# Editing a minibinder against sarcosine oxidase subunit gamma

The target is sarcosine oxidase subunit gamma from *Jannaschia seohaensis*.

Target sequence: MRDRGPHWPPETEVPEPVAFGGTILSRIRPERQTLVSGPGVLSHPGPPQIGWPEIGPEGPVALRLRRDRVLLVDGPVMAEGWDAATGCAVTDMGSGLAVLQIKGPAAFDIVGRGAELSLDTPSRSVARLVFGLEVALYRHGQADRIRLHVDRSLTGTLWAALQDAASV

Starting binder: SEELERLQAEGEEVVRAFERAVAEVDGDEDEDFADSGFPLREMKRLFEAAAGNEEQFKPVLEHVKNIHKDFLERMRRRRRR

Predicted complex (target, then binder):
Amino acid sequence: MRDRGPHWPPETEVPEPVAFGGTILSRIRPERQTLVSGPGVLSHPGPPQIGWPEIGPEGPVALRLRRDRVLLVDGPVMAEGWDAATGCAVTDMGSGLAVLQIKGPAAFDIVGRGAELSLDTPSRSVARLVFGLEVALYRHGQADRIRLHVDRSLTGTLWAALQDAASV
Amino acid sequence: SEELERLQAEGEEVVRAFERAVAEVDGDEDEDFADSGFPLREMKRLFEAAAGNEEQFKPVLEHVKNIHKDFLERMRRRRRR
């Protein structure tokens, strides 16, 4: 039995990318992550909105989480708090959510090993349970580039799960 | 002010009630759709941003109560299945 007990990186540490053949797991640091929530938020102007399995743009994007919640990635600077004009709450999520990326020919299969809902099933929402963790799961710029936004405290757990799934 | 203090106490109670409700779902990992949207982090950030501002705090509190109510309704639907 091998002892791996002395190694434990901090969960906030930025791990080096890991390659599994032509597929690469890495951490991404968006410039901004802004949650906008309220009735009618999906009807407001903003970055292109996506669900699953839509391929999002290379630039700013609005991730549909629920009918009244969107996560703006690299969107405009917005004042945090209640916006009476739109009836929405605006929340800065940049310090609270980590973003992992898996890109390459095995990306879909690796993520699919942990997905409770089949990745072949379309949804207006990107909100998913992947390896038992709540994430926003979407394609960024390319069909084989998948990003997962997760609570920062769970970064290490998600990383280990993706790495383990890739190694099987 | 005294009204803001009462609203703040009410907000803290809603967050605690929400945390307890989320903890009751622990281990329910075979659902077909994520119950994500990061509501607990949203609640905490909004109350921090509204601190000291009654005009901001009132609609934030109402919004947070709606998040909690919606969560409880969804959990009740799942348990009835």

All structures and binding changes described here are computational predictions, not experimental observations.

## 1. What does D30->H + L46->V do?

The pair is predicted to weaken binding sharply. The binder's loop residue D30 has no consistent target contact, while its L46, on helix 2, rests against target G81 and A89. A shorter valine may fall short of that patch, but the variant cannot be placed reliably, and either edit could be responsible.

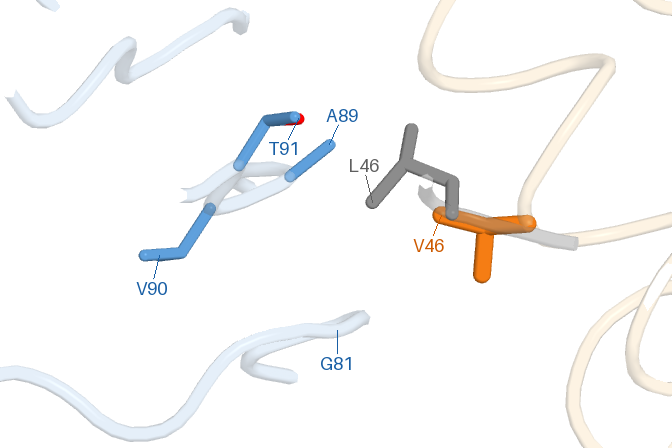
L46->V near target G81, A89 and T91, with the old side chain gray, the new one orange and target residues blue. Each close-up shows one of several predicted models, with close polar atoms joined by dashes; the discussion ignores those that don't recur across predictions.

## 2. How does E42->V + Q56->R fare?

It comes out far behind the starting design in the prediction. Binder E42 lies against target L35, hydrogen-bonds to S37 and forms a salt bridge with R69. Binder Q56, on helix 3, hydrogen-bonds to the backbone of target W82. Valine cannot make glutamate's polar contacts, which may help explain why no dependable pose emerges.

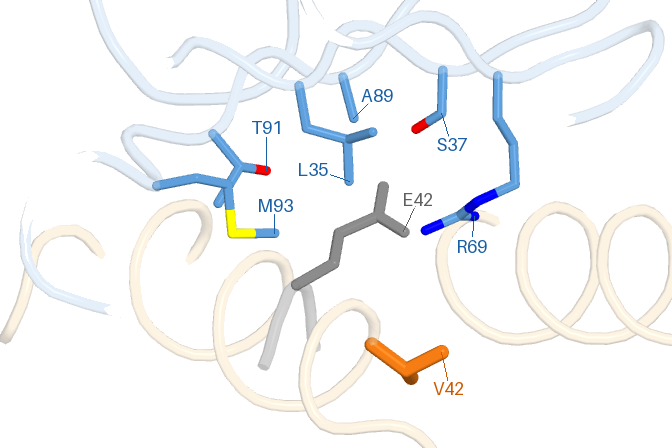
E42->V overlaid on the earlier pose, near target L35, S37 and R69.

## 3. What about E31->H + V60->R?

This variant underperforms badly in silico and has no clear binding position. The binder's E31 holds no lasting contact, and its V60 only grazes target W82, so the original contacts do not explain the drop.

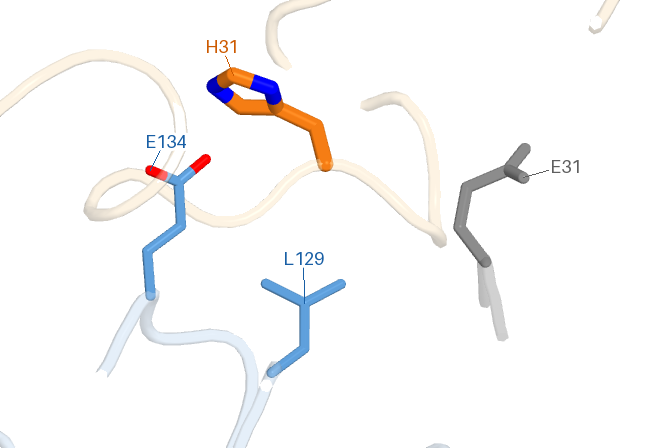
E31->H superimposed on the earlier pose, with target L129 and E134.

## 4. What follows from F38->L + E42->M + I67->S?

The result is a poorer predicted binder. Binder F38 sits against the target's hydrophobic L65 and L97, whereas leucine merely brushes target E134. Methionine at 42 trades polar bonds for packing against target L35, L65, M93 and L97. On helix 3, the new serine hydrogen-bonds to target R66 and D68, where isoleucine only skimmed R69.

The pose shifts, bringing the binder's D32 and F33 onto target R124 but breaking its G37 backbone bond to target R69. The gains apparently do not cover the losses.

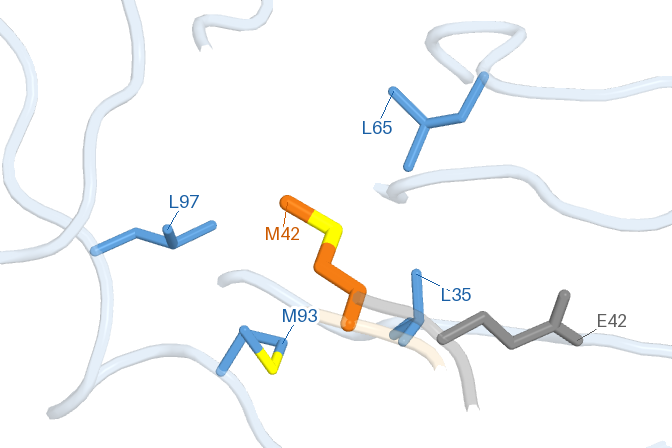
E42->M among target L35, L65, M93 and L97, with the old binder overlaid on the new pose.

## 5. What happens with P59->G?

Predicted binding weakens greatly. Binder P59, on helix 3, leans on target W82, and the glycine variant finds no reliable pose. Losing the ring removes packing surface and loosens the backbone, which this version of the binder may be unable to absorb.

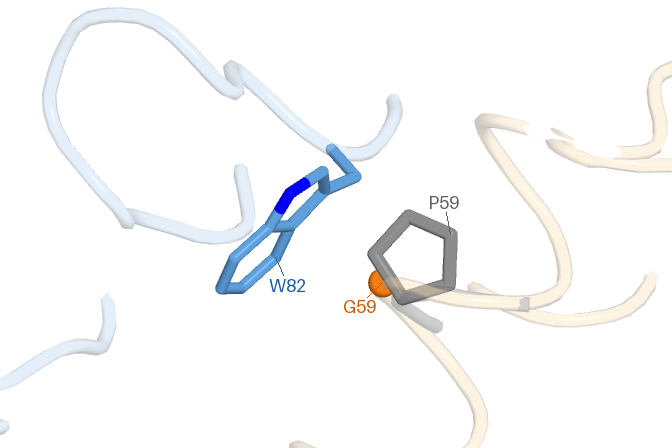
P59->G beside target W82.

## 6. How does E42->Q + R45->Q compare?

It falls far behind in the prediction. Glutamine at 42 keeps the contacts with target L35 and S37 but loses the R69 salt bridge. At 45, also on helix 2, a salt bridge to target E80 gives way to a hydrogen bond with the D92 backbone. Both neutral replacements still reach the target, suggesting that one or both charges matter.

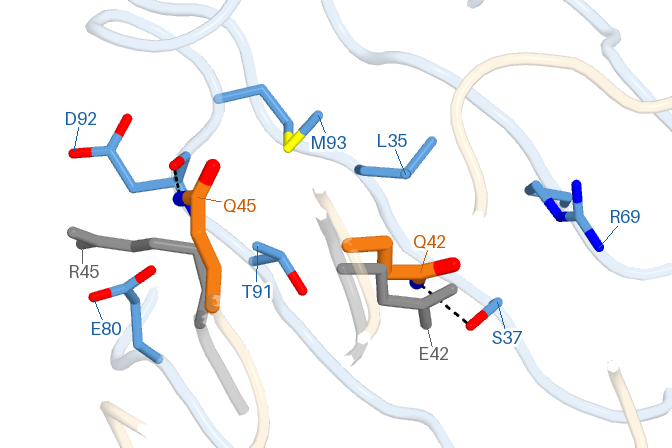
E42->Q + R45->Q with target S37, R69, E80 and D92.

## 7. Where does E42->L + Q56->H land?

This is a much poorer predicted binder, so the starting design remains the running best. No trustworthy pose emerges. Leucine cannot replace glutamate's bonds to target S37 and R69, and histidine may miss the W82 backbone, though the two effects cannot be separated.

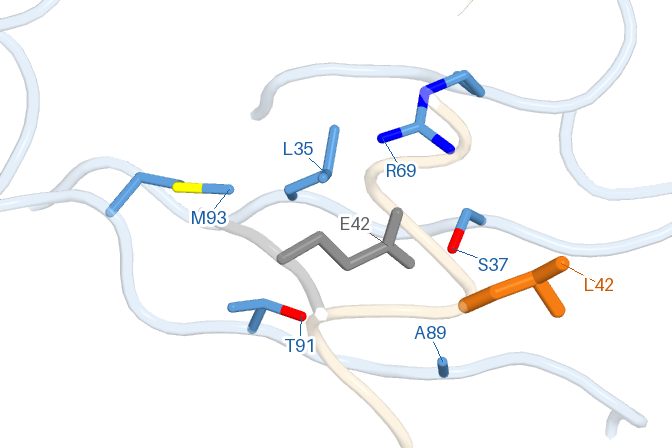
E42->L placed on the earlier pose, near target L35, S37 and R69.

## 8. What does R41->L change?

The edit is predicted to strengthen binding and gives a new running best. On helix 2, arginine lay against target M93 and G96 and formed a salt bridge with D151. Leucine packs against M93, L97 and D151, while binder L46 picks up target T91. A compact hydrophobic side chain seems to suit this methionine and leucine patch enough to outweigh the lost charge pair.

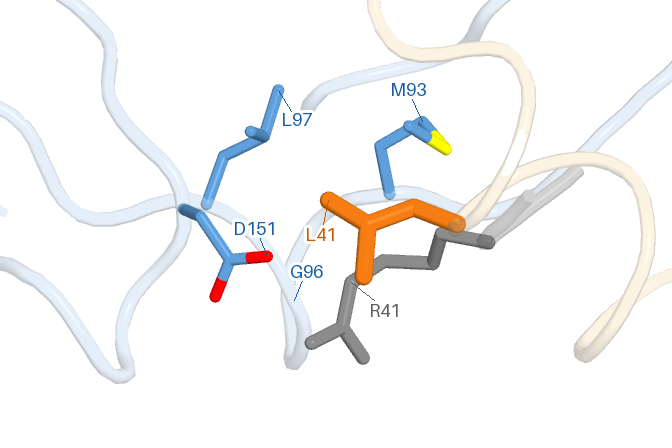
R41->L with target M93, G96, L97 and D151.

## 9. What is the effect of A49->V?

Predicted binding stays about level, and the edit is not kept. Both side chains reach from helix 2 to target E80, whose charge probably has little use for extra hydrophobic bulk. Binder L46 loses its contact with target T91.

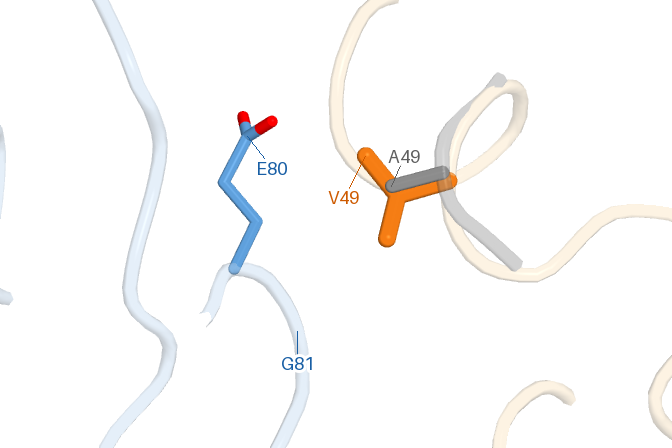
A49->V next to target E80 and G81.

## 10. And F57->L?

It performs much like the running best in silico and is set aside. Neither side chain at this helix 3 position keeps steady contact with the target, which fits the result.

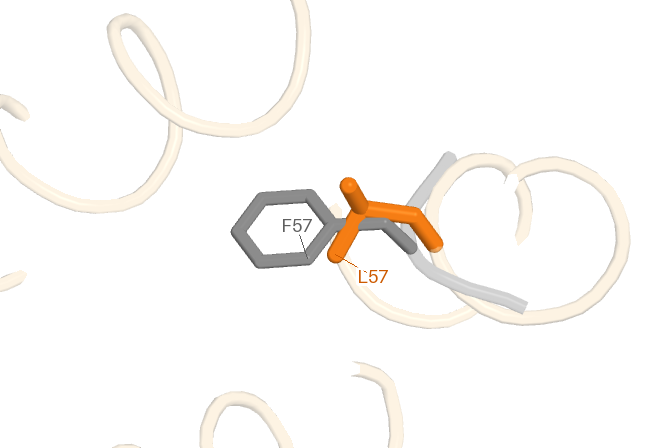
F57->L, with no target residue near enough to draw.

## 11. How does D35->S do?

The prediction is roughly a tie, so the running best stands. On helix 2, aspartate only skims target L65, R66, S125 and A127. Serine hydrogen-bonds to target E134, and binder E29 no longer sits near the like-charged target E116. However, binder Q56 loses its packing against target W82, so the effects may cancel.

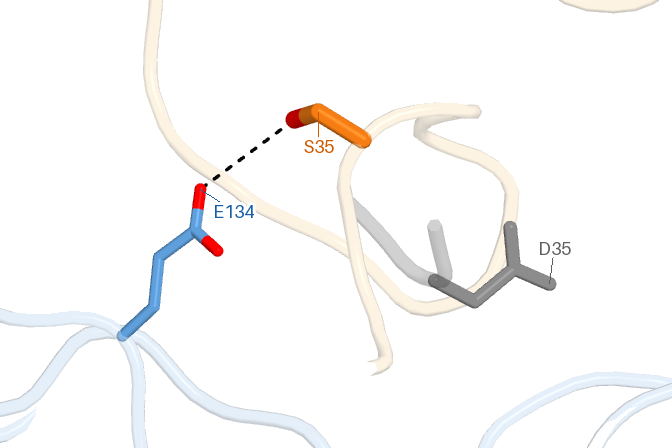
D35->S near target E134, with the old binder superimposed on the new pose.

## 12. What comes of D35->E + P59->G + R78->A?

Predicted binding hardly moves, and none of the three is kept. Binder position 35 still touches the target only lightly, and 78, on helix 3, makes no stable contact either way. Glycine at 59 keeps just a glancing contact with target W82, yet the collapse of step 5 does not recur. Perhaps L41 or the accompanying edits compensate.

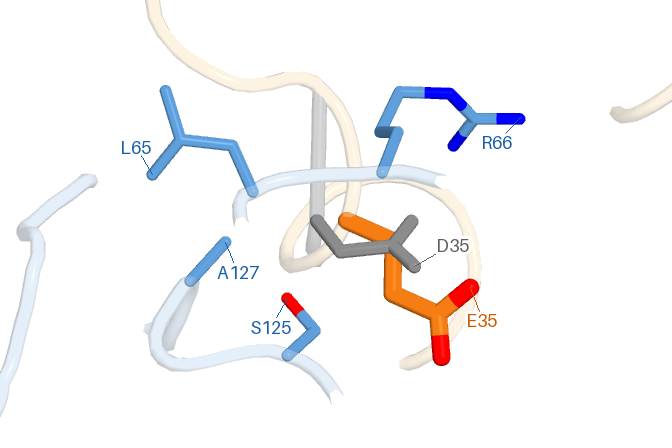
D35->E with target L65, R66, S125 and A127.

## 13. What does P39->A + R78->A do?

The pair outperforms the running best in silico and is carried forward. Local contacts do not explain why: binder position 39 still just brushes target R69, and 78 stays uninvolved.

Elsewhere, binder E31 gains a hydrogen bond to the backbone of target L129, and binder A34 settles against target A127 and R128. The binder's G37 and L46 let go of target R69 and T91, respectively. Removing a proline may let helix 2 reseat itself, though neither edit is tested alone.

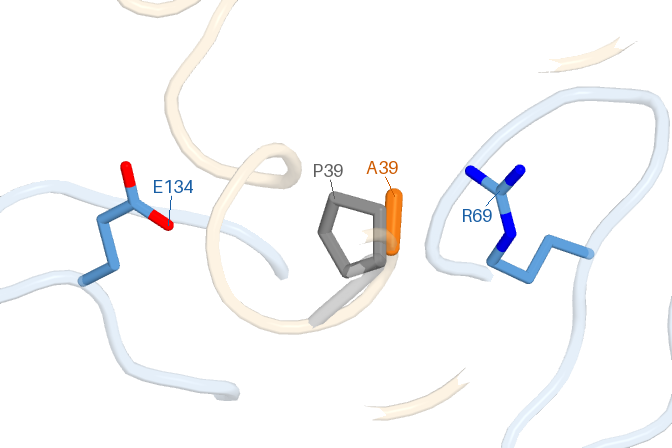
P39->A near target R69 and E134.

## 14. How does E31->L + D35->N + L46->R turn out?

It underperforms heavily in silico and is dropped. In the running best, binder E31 contacts target L117 and the L129 backbone, binder D35 now forms a salt bridge with target R69, and binder L46 rests on target A89. The variant cannot be positioned with confidence. Removing two acids and putting a bulky charge on a small nonpolar patch could each contribute.

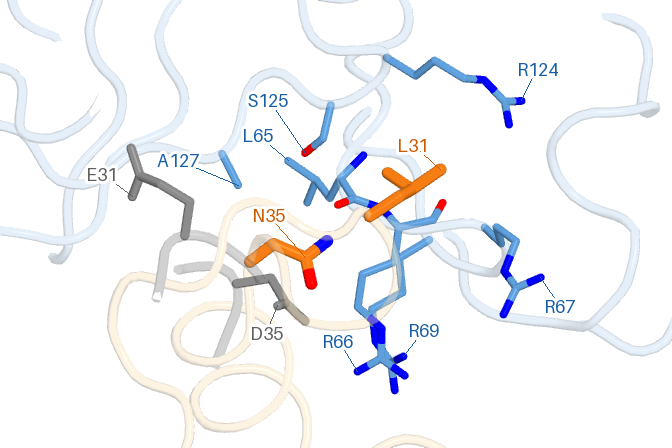
E31->L + D35->N with target R66, R67, R69 and R124.

## 15. What happens with V22->K + S36->A + A49->V?

The trio comes out ahead in the prediction and is kept. Valine at 22, on helix 1, had no regular target partner, but lysine forms a salt bridge with target E134. Alanine at 36 gives up serine's hydrogen bonds to that same glutamate, and position 49 stays against target E80. Binder L46 regains target G81 and T91, although binder D26 now lies near the like-charged E134.

Since A49->V was neutral in step 9, the exchange around target E134 is a plausible cause, but no variant isolates it.

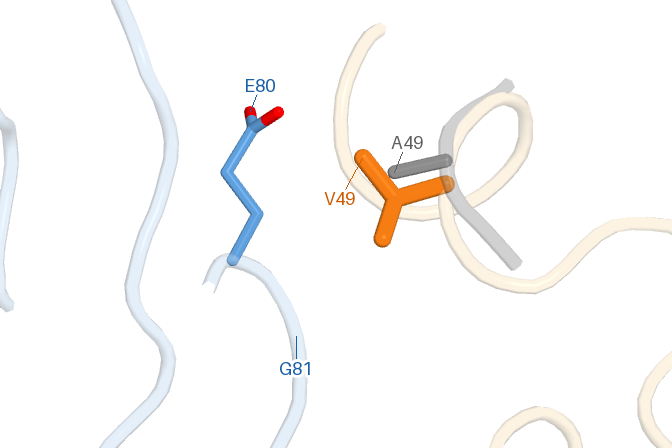
A49->V alongside target E80 and G81.

## What does this target want from a binder?

The best design carries V22->K + S36->A + P39->A + R41->L + A49->V + R78->A. It is a far better predicted binder than the start, with a confidently modelled interface.

Final binder: SEELERLQAEGEEVVRAFERAKAEVDGDEDEDFADAGFALLEMKRLFEVAAGNEEQFKPVLEHVKNIHKDFLERMRRARRR

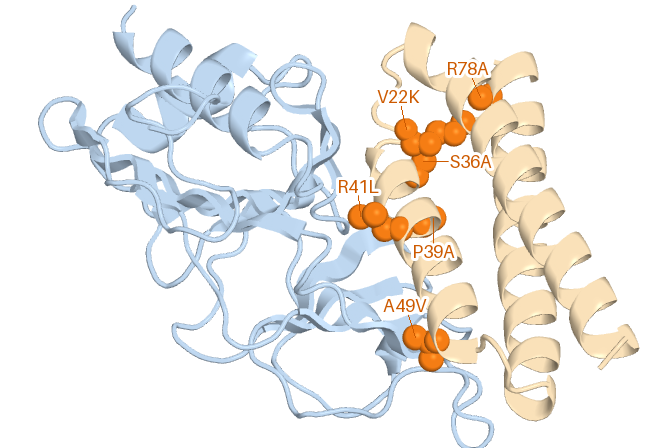
The final complex, with the target pale blue, the binder pale orange and side chains that differ from the start as orange spheres.

The predictions favor a hydrophobic face on binder helix 2: phenylalanine at 38 against target L65, L97, V135 and A136, leucine at 41 against M93 and L97, and leucine at 46 against G81, A89 and T91. Only R41->L shows its benefit as a lone edit. Alanine at 34 fits against target A127 to L129, possibly helped by alanine replacing proline at 39.

Around that face, they favor complementary charges: binder E42 and D35 with target R69, binder R45 with target E80, binder K22 with target E134, and binder D70 with target R66 and R67. The binder's Q56, P59 and H63 gather around target W82, while its E31 bonds to the backbone of target L129.

The clearest thing to avoid is replacing binder E42: every variant that does so is a poorer predicted binder, although each carries other edits. The same caution, with the same caveat, applies to binder E31, F38, R45, L46 and Q56. Glycine at 59 is a risk that appears to depend on the rest of the design.